Substitutions in a three-helix minibinder against a GIY-YIG nuclease family protein

The target is a bacterial GIY-YIG nuclease family protein, a member of a fold family known for cutting DNA, and the sequence used here may be one domain of it. The binder is a 70-residue minibinder of three helices. All structures and outcomes described here are computed, not measured, and no effect on binding has been tested at the bench.

Target sequence: MYFVYILYSDKCNKYYIGQTESLTRRVEEHNQGKGGLFTSACIPWKLVYHESFESRQEAIKREREVKGKKSRKYIEYLIQSRSTERL
Starting binder sequence: GNGESEEEKYEREKRRLIRDVRRAVKEELKNRPISKRRLERIIHDASEFLHAQGDSAEYAVEEVREFFAQ

The two are predicted to dock like this:
């Protein structure tokens, strides 16, 4: 199982788009400061969106598509469409 | 139309982002006493972070400038 995910930092008001095989491990790594100077400056990171794939190639393609939009509004659209299902 | 695969395009754009981020970080820190090792660590961390933002190389350079302006 492969994941495309989006993290959000309230501290920096920034998104982080990535691909991983383990959501929990990746979020913990970033919040433990393992992402370096720029990533650590924005701790804490919160997982706000993910999509799952059985194929690594499809996950990579999706990650590139989301990054390629270069659009905060598109990221917020994705997040909002998922959260409309929580009640 | 260049006949380039999607994987080749992704890697090329990633390499461009890394190159441009390196140049921008060096410019921002050119007048500061900083070791070579620390400079390379900052470049690496910035490149990984900005690539994960989904930024183009052009926008990534602007993010570097804003980070150091504060």
């Amino acid at each position: 199982m492969y994941f495309v995910y989006i993290l959000y930092s309230d501290k920096c008001n920034k998104y982080y788009i990535g691909q991983t095989e383990s959501l929990t491990r990746r979020v913990e790594e970033h919040n433990q400061g393992k992402g370096g100077l720029f990533t650590s400056a924005c701790i804490p990171w919160k997982l706000v969106y993910h999509e799952s794939f059985e194929s690594r190639q499809e996950a990579i393609k999706r990650e590139r598509e989301v990054k390629g939009k270069k659009s905060r509004k598109y990221i917020e659209y994705l997040i909002q469409s998922r959260s409309t299902e929580r009640l | 139309g260049n006949g380039e695969s999607e994987e080749e395009k992704y890697e090329r754009e990633k390499r461009r982002l890394i190159r441009d981020v390196r140049r921008a970080v060096k410019e921002e820190l050119k007048n500061r006493p900083i070791s070579k090792r620390r400079l390379e660590r900052i470049i690496h961390d910035a490149s990984e972070f900005l690539h994960a933002q989904g930024d183009s190389a052009e926008y990534a350079v602007e993010e570097v400038r804003e980070f150091f302006a504060q």

The site on the target combines three surfaces. L37, F38 and A41 form a greasy patch on a helix, with W45 nearby. K14, Y15, Y16 and I17 lie on a strand whose backbone is partly open to hydrogen bonding. R56, K61, R64, K67 and K70 make the remaining surface strongly basic. In the starting model, helix 1 of the binder reaches R64 through Y10. Helix 2 supplies A46 and F49 to F38, while its A52 pairs backbone to backbone with target I17. Helix 3 brings F67 and F68 to the greasy patch and E63 to K14. This starting design is the first reference.

The first variant carries G54I, in the loop after helix 2, and F67Y, on helix 3. Together they leave predicted affinity about unchanged, and the reference stays. G54 only grazes target K67 and K70, whereas I54 rests on K70, S71 and R72; Y67 keeps the contacts of F67 with L37 and F38. Elsewhere, F49 loses Y16 and Q53 loses its hydrogen bond to the backbone of Y15, so gains and losses may offset each other.

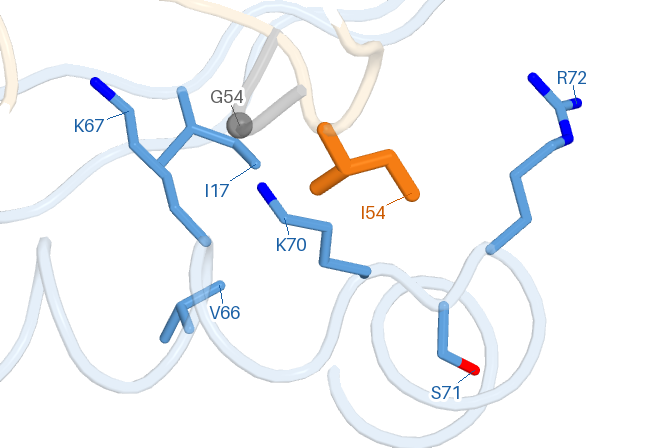
G54I in close-up, with the old side chain gray, the new one orange and target residues including K67, K70 and S71 blue. Only one of the repeated predictions is pictured each time, with dashes for its possible hydrogen bonds; only those that persist from model to model count as bonds in the text.

The next variant combines H51N, near the end of helix 2, with D55L, in the loop that follows. Predicted affinity increases by a large margin, and this variant becomes the reference. The contacts do not explain the gain: residue 51 only brushes target K67 before and after, and residue 55 does the same with K70. Nor can the benefit be assigned to either substitution alone.

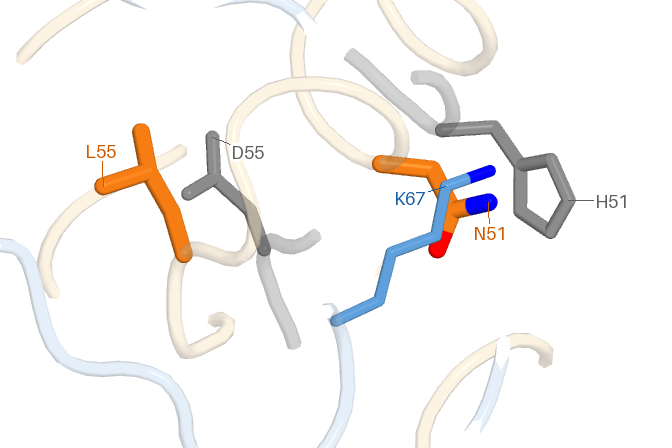
Close-up of H51N and D55L beside target K67.

In the G54Y variant, the loop glycine gives way to a large aromatic residue. Predicted affinity decreases relative to the reference, which is kept. Y54 gains broad contact with target I17, K67, K70, S71, R72 and I75, yet E13 on helix 1 loses its contact with K70 and F68 loses F38. The bulk of the new ring probably costs more in displaced contacts than it earns.

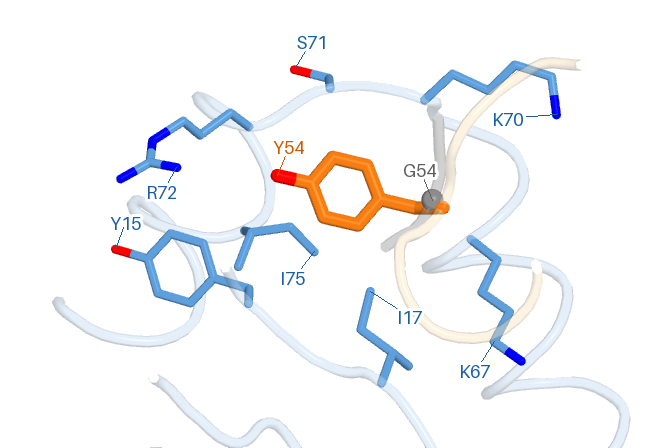
Close-up of G54Y with target residues including I17, K67, K70 and I75.

G54Q places a long polar side chain at the same loop position. It too is predicted to be damaging, and the reference is unchanged. Q54 lies along I17, K67, K70 and I75 of the target, while D45 on helix 2 gives up its hydrogen bond to the backbone of L37. Added size again brings more local contact without a predicted benefit.

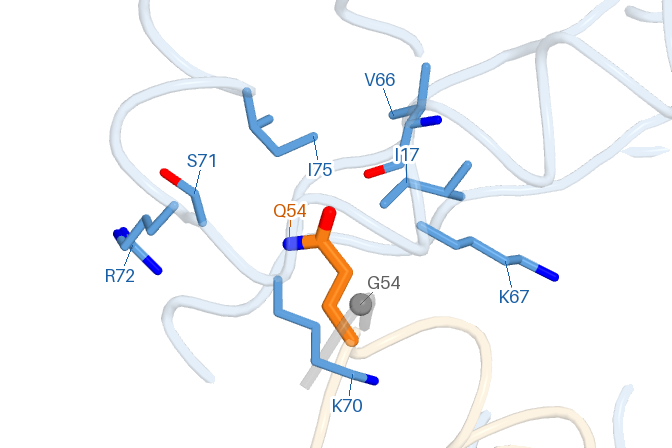
Close-up of G54Q with target residues including I17, K67, K70 and I75.

E63F replaces an acid on helix 3 with an aromatic residue. The substitution is predicted to be severely damaging and is not carried forward. E63 forms a salt bridge with target K14; F63 turns to F38 instead, and E13 loses its salt bridge with K70. The likely cost is the loss of negative charge opposite a lysine, which the added greasy contact does not repay.

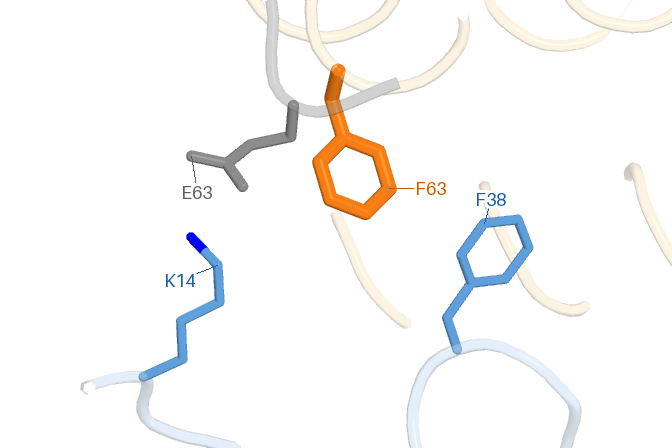
Close-up of E63F with target residues K14 and F38.

E13G on helix 1 and F68Y on helix 3 are tested together. Predicted affinity falls sharply, and the reference remains. In the reference, E13 forms a salt bridge with target K70 and F68 sits against F38. The variant's modelled placement is too uncertain for its new contacts to be read. Glycine certainly removes the charge that faces K70, but the pair does not show which substitution does the harm.

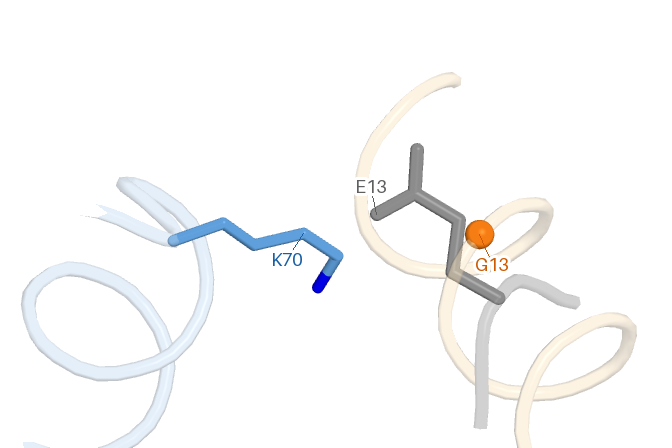
Close-up of E13G near target K70, with the variant laid onto the earlier design's pose.

G54I returns, this time alone and on the improved reference. Here predicted affinity decreases, and the substitution is not kept. I54 touches K67 and K70, but E13 loses both its contact and its salt bridge with K70. As with Y54 and Q54, filling the glycine position appears to disturb more than it adds.

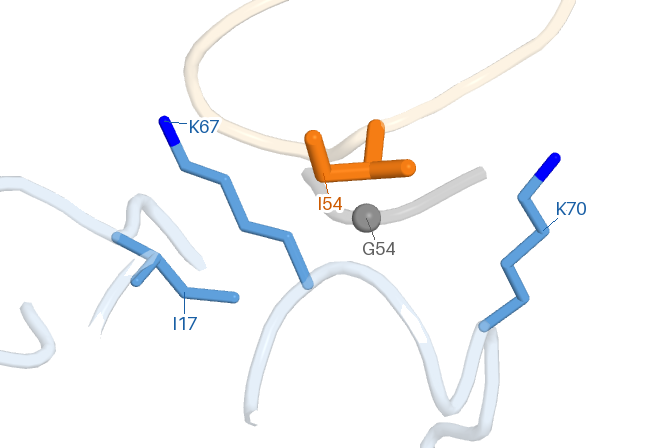
Close-up of G54I with target residues I17, K67 and K70.

E63N keeps a polar side chain on helix 3 but removes its charge. The variant is predicted to be worse than the reference, which stands. N63 makes no lasting contact with the target, so the salt bridge to K14 is gone. The whole pose also shifts: Y10 moves from R64 to K70, and E11 loses its salt bridge with R64. Polarity without negative charge seems a poor substitute opposite K14.

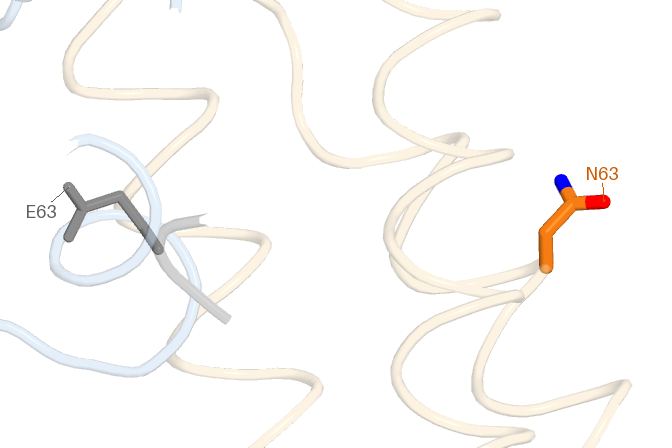
Close-up of E63N, with the old binder laid onto the new pose and no target residue near enough to be drawn.

E7I exchanges an acid on helix 1 for a greasy side chain. It is predicted to be tolerated, with affinity about level, and the reference does not change. E7 forms a salt bridge with target R64, while I7 merely skims that residue. This surface salt bridge therefore seems to contribute little to the prediction.

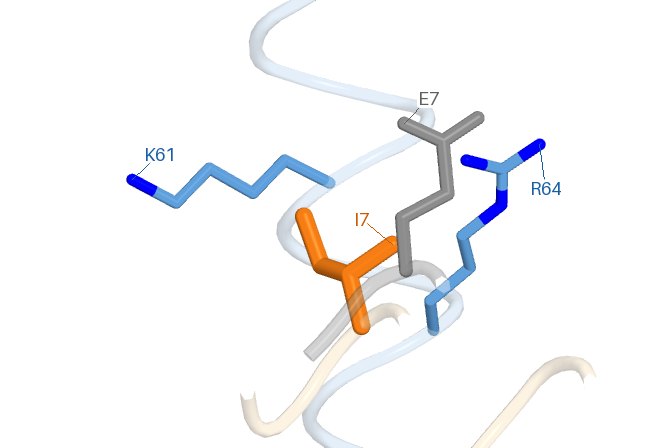
Close-up of E7I with target residues K61 and R64.

A52V adds a little bulk to helix 2 where it runs beside the target strand. The effect is predicted to be strongly damaging, and the reference is retained. A52 contacts Y16 and shares a backbone-to-backbone hydrogen bond with I17; V52 loses both and meets K67 instead. The larger side chain probably prevents the close approach that this pairing needs.

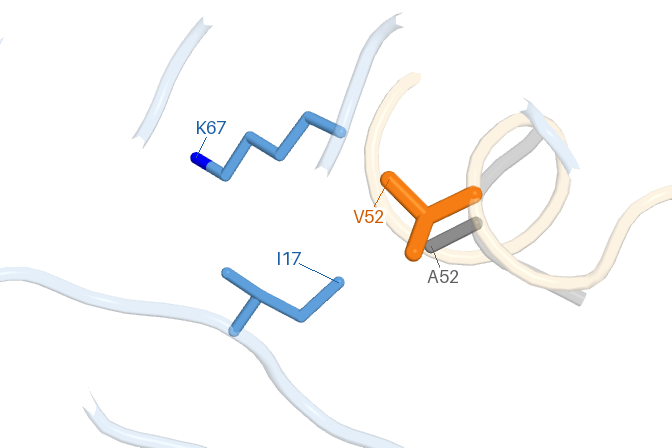
Close-up of A52V with target residues I17 and K67, the old binder laid onto the new pose.

F67I swaps an aromatic residue on helix 3 for a branched aliphatic one. Predicted affinity drops steeply, leaving the reference in place. F67 covers target L37 and F38, but the variant has no dependable modelled placement from which to read new contacts. Isoleucine is still greasy, so the loss may reflect the missing flat aromatic surface.

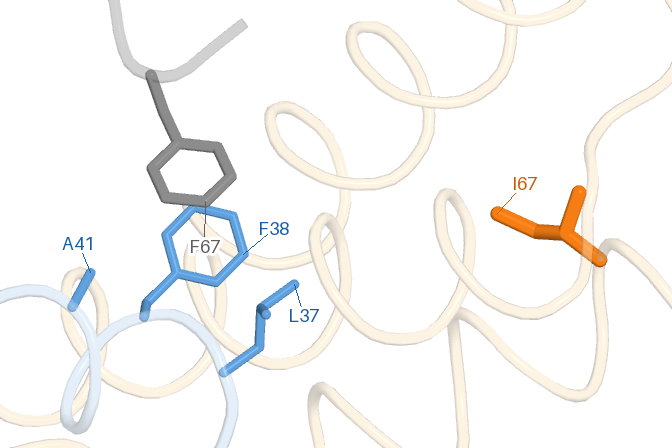
Close-up of F67I with target residues L37, F38 and A41, the variant laid onto the earlier design's pose.

I42K and Q53F, both on helix 2, are introduced together. The pair is predicted to be highly damaging, and neither substitution is kept. I42 lies at the margin of L37 and F38, while Q53 contacts K14 and hydrogen-bonds to the backbone of Y15. The variant's binding pose cannot be relied on. Lysine puts a charge beside a greasy patch and phenylalanine cannot replace the glutamine's hydrogen bond, but their shares of the loss remain unknown.

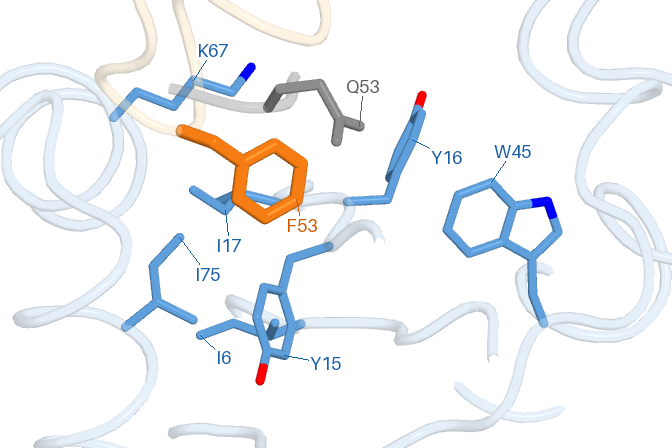
Close-up of Q53F with target residues including Y15, Y16, I17 and K67, the variant laid onto the earlier design's pose.

F68W enlarges an aromatic side chain on helix 3. Predicted affinity decreases greatly, and the reference holds. F68 rests against target F38; with tryptophan, the model no longer settles on a trustworthy arrangement. Since the aromatic character is preserved, the extra size is the likelier problem.

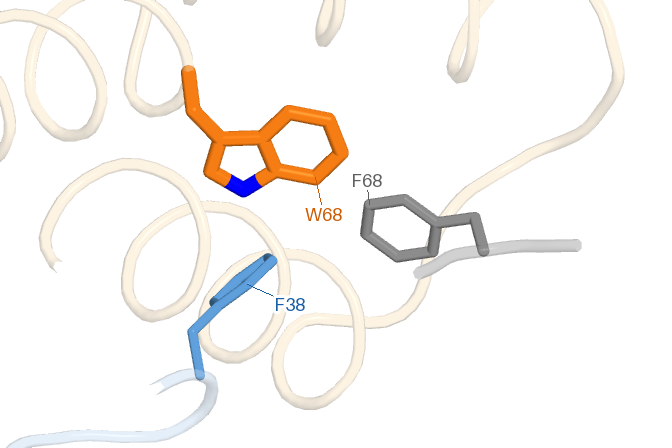
Close-up of F68W with target residue F38, the variant laid onto the earlier design's pose.

A52S revisits the helix 2 position beside the strand with a small polar residue. Predicted affinity is about the same, so the reference is not replaced. S52 preserves the contact with Y16 and the backbone pairing with I17, and its side chain adds a hydrogen bond to the backbone of I17. Serine is close to alanine in size, which fits its acceptance where valine fails.

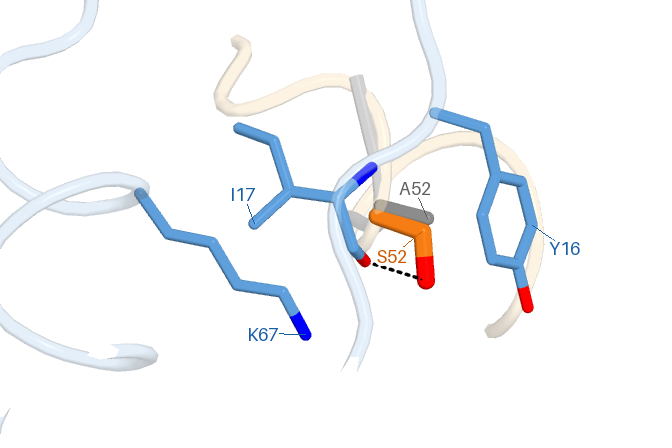
Close-up of A52S with target residues Y16, I17 and K67.

E63K reverses the charge at the helix 3 position facing K14. The substitution is predicted to be very damaging, and the reference stays as it is. The salt bridge of E63 gives way to a model without a reliable binding arrangement. Two lysines facing each other would be expected to repel.

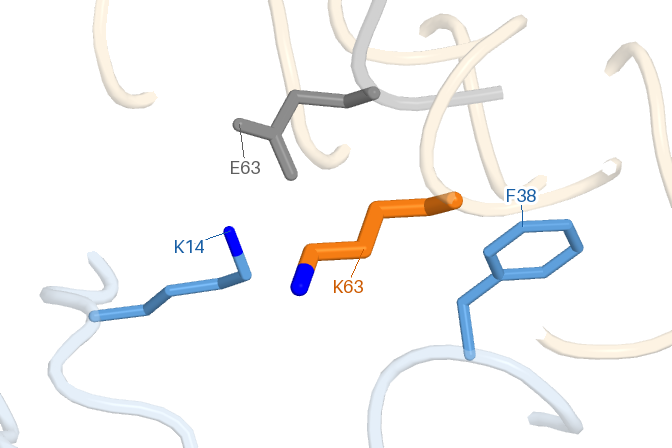
Close-up of E63K with target residues K14 and F38, the variant laid onto the earlier design's pose.

R38Y replaces a basic residue near the start of helix 2 with an aromatic one. Predicted affinity increases, and this variant becomes the new reference. R38 has no lasting contact with the target, and Y38 only grazes L37. I42 and D45 gain contact with F38, although F67 loses L37 and F68 loses F38. The ring may suit this greasy edge better than a charge does, but such slight direct contact explains the gain only in part.

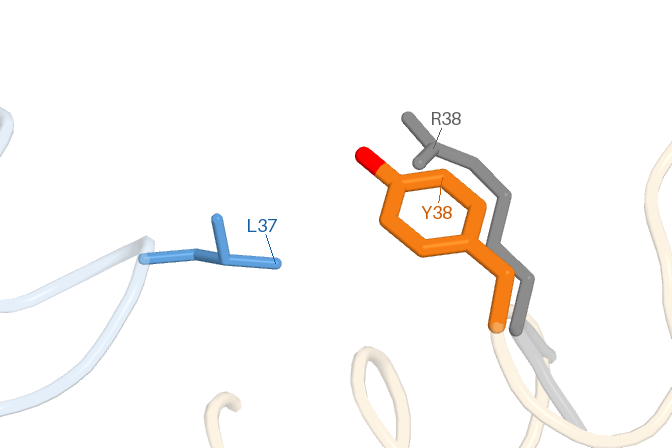
Close-up of R38Y with target residue L37.

K9E reverses a charge on helix 1. It is predicted to be tolerated, with affinity essentially level, and is not adopted. Neither K9 nor E9 holds a steady contact with the target, which is consistent with the small effect.

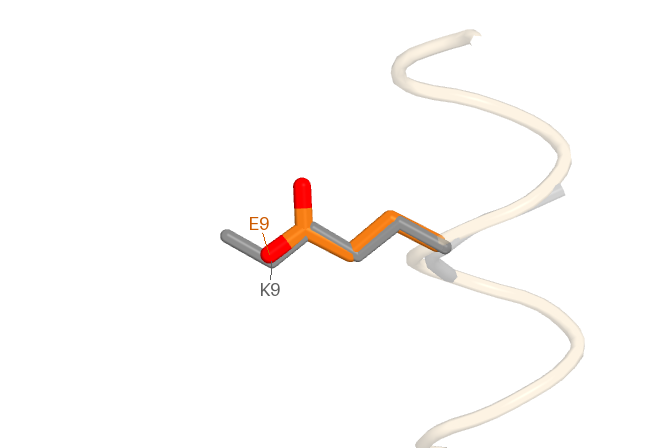
Close-up of K9E, with no target residue near enough to be drawn.

L55W enlarges the greasy side chain in the loop after helix 2. Predicted affinity increases, and the variant takes over as the reference. L55 only skims target K70, whereas W55 lies firmly against it. On helix 1, E6 gains a salt bridge with R64 and E7 exchanges R64 for R56, while E11 loses its salt bridge with R64. The broad indole probably covers the lysine's side chain better than leucine does.

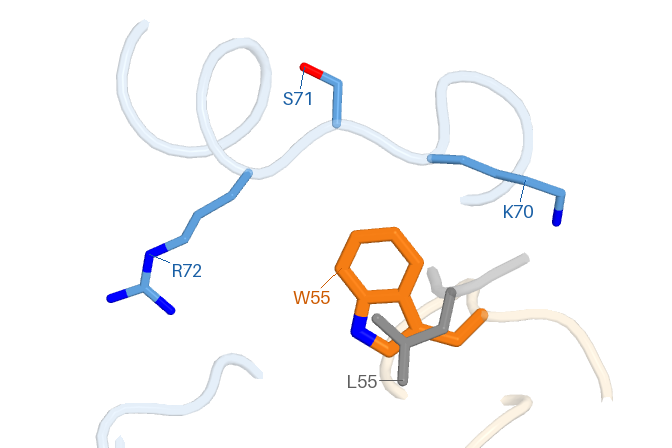
Close-up of L55W with target residues K70, S71 and R72.

F49Y on helix 2 and F67N on helix 3 are combined. The variant is predicted to be far worse than the reference, which is kept. Y49 retains F38, T39 and W45 but loses K14; N67 retains F38 but loses L37 and A41. A small polar side chain at 67 likely covers the greasy patch poorly, though the pair does not isolate its effect from that of Y49.

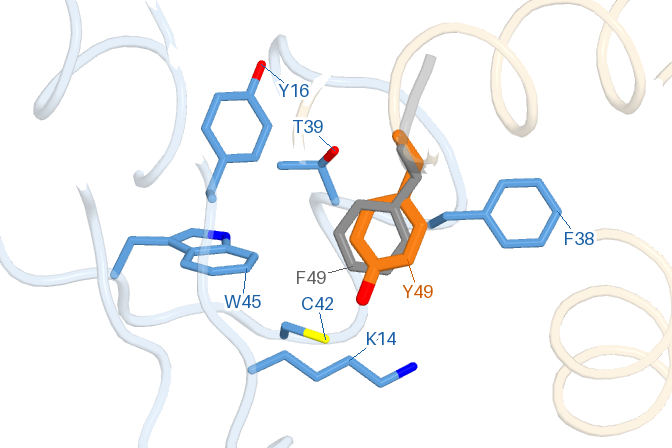
Close-up of F49Y with target residues including K14, F38, T39 and W45.

The best design overall is therefore the L55W variant, which differs from the starting binder by R38Y, H51N and D55W and is predicted to bind far better.

Final binder sequence: GNGESEEEKYEREKRRLIRDVRRAVKEELKNRPISKRYLERIIHDASEFLNAQGWSAEYAVEEVREFFAQ

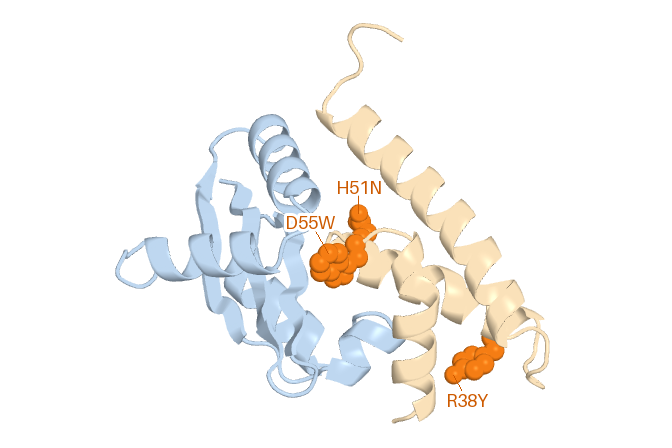
The whole final complex, with the target pale blue, the binder pale orange and the side chains that differ from the start shown as orange spheres.

Taken together, the predictions favor a binder that matches each of the target's three surfaces. The greasy patch of L37, F38 and A41 wants aromatic residues of the right size. F67 is the clearest case: isoleucine is strongly disfavored, while tyrosine appears acceptable, though it was seen only alongside G54I. At position 68, phenylalanine is favored over the larger tryptophan. F49 also covers F38 and W45, but its own importance is not isolated. K14 wants an acid, since phenylalanine, asparagine and lysine at position 63 all lower predicted affinity; in the final model E66 joins E63 in a salt bridge there. The strand at Y16 and I17 wants a small residue at position 52, where alanine and serine serve equally and valine does not.

The basic surface accepts acids on helix 1, but not every salt bridge matters equally, as the tolerance of E7I suggests. Near K70, tryptophan at position 55 is favored over leucine, while the neighboring G54 is best left as glycine: isoleucine, tyrosine and glutamine each lower predicted affinity in the improved design, despite touching more of the target. That is the broadest lesson here: added contact is no guarantee of a better prediction when it disturbs contacts already in place. The benefit of H51N remains tied to the change made with it at position 55, and the harm seen with E13G, I42K and Q53F remains shared with their partners.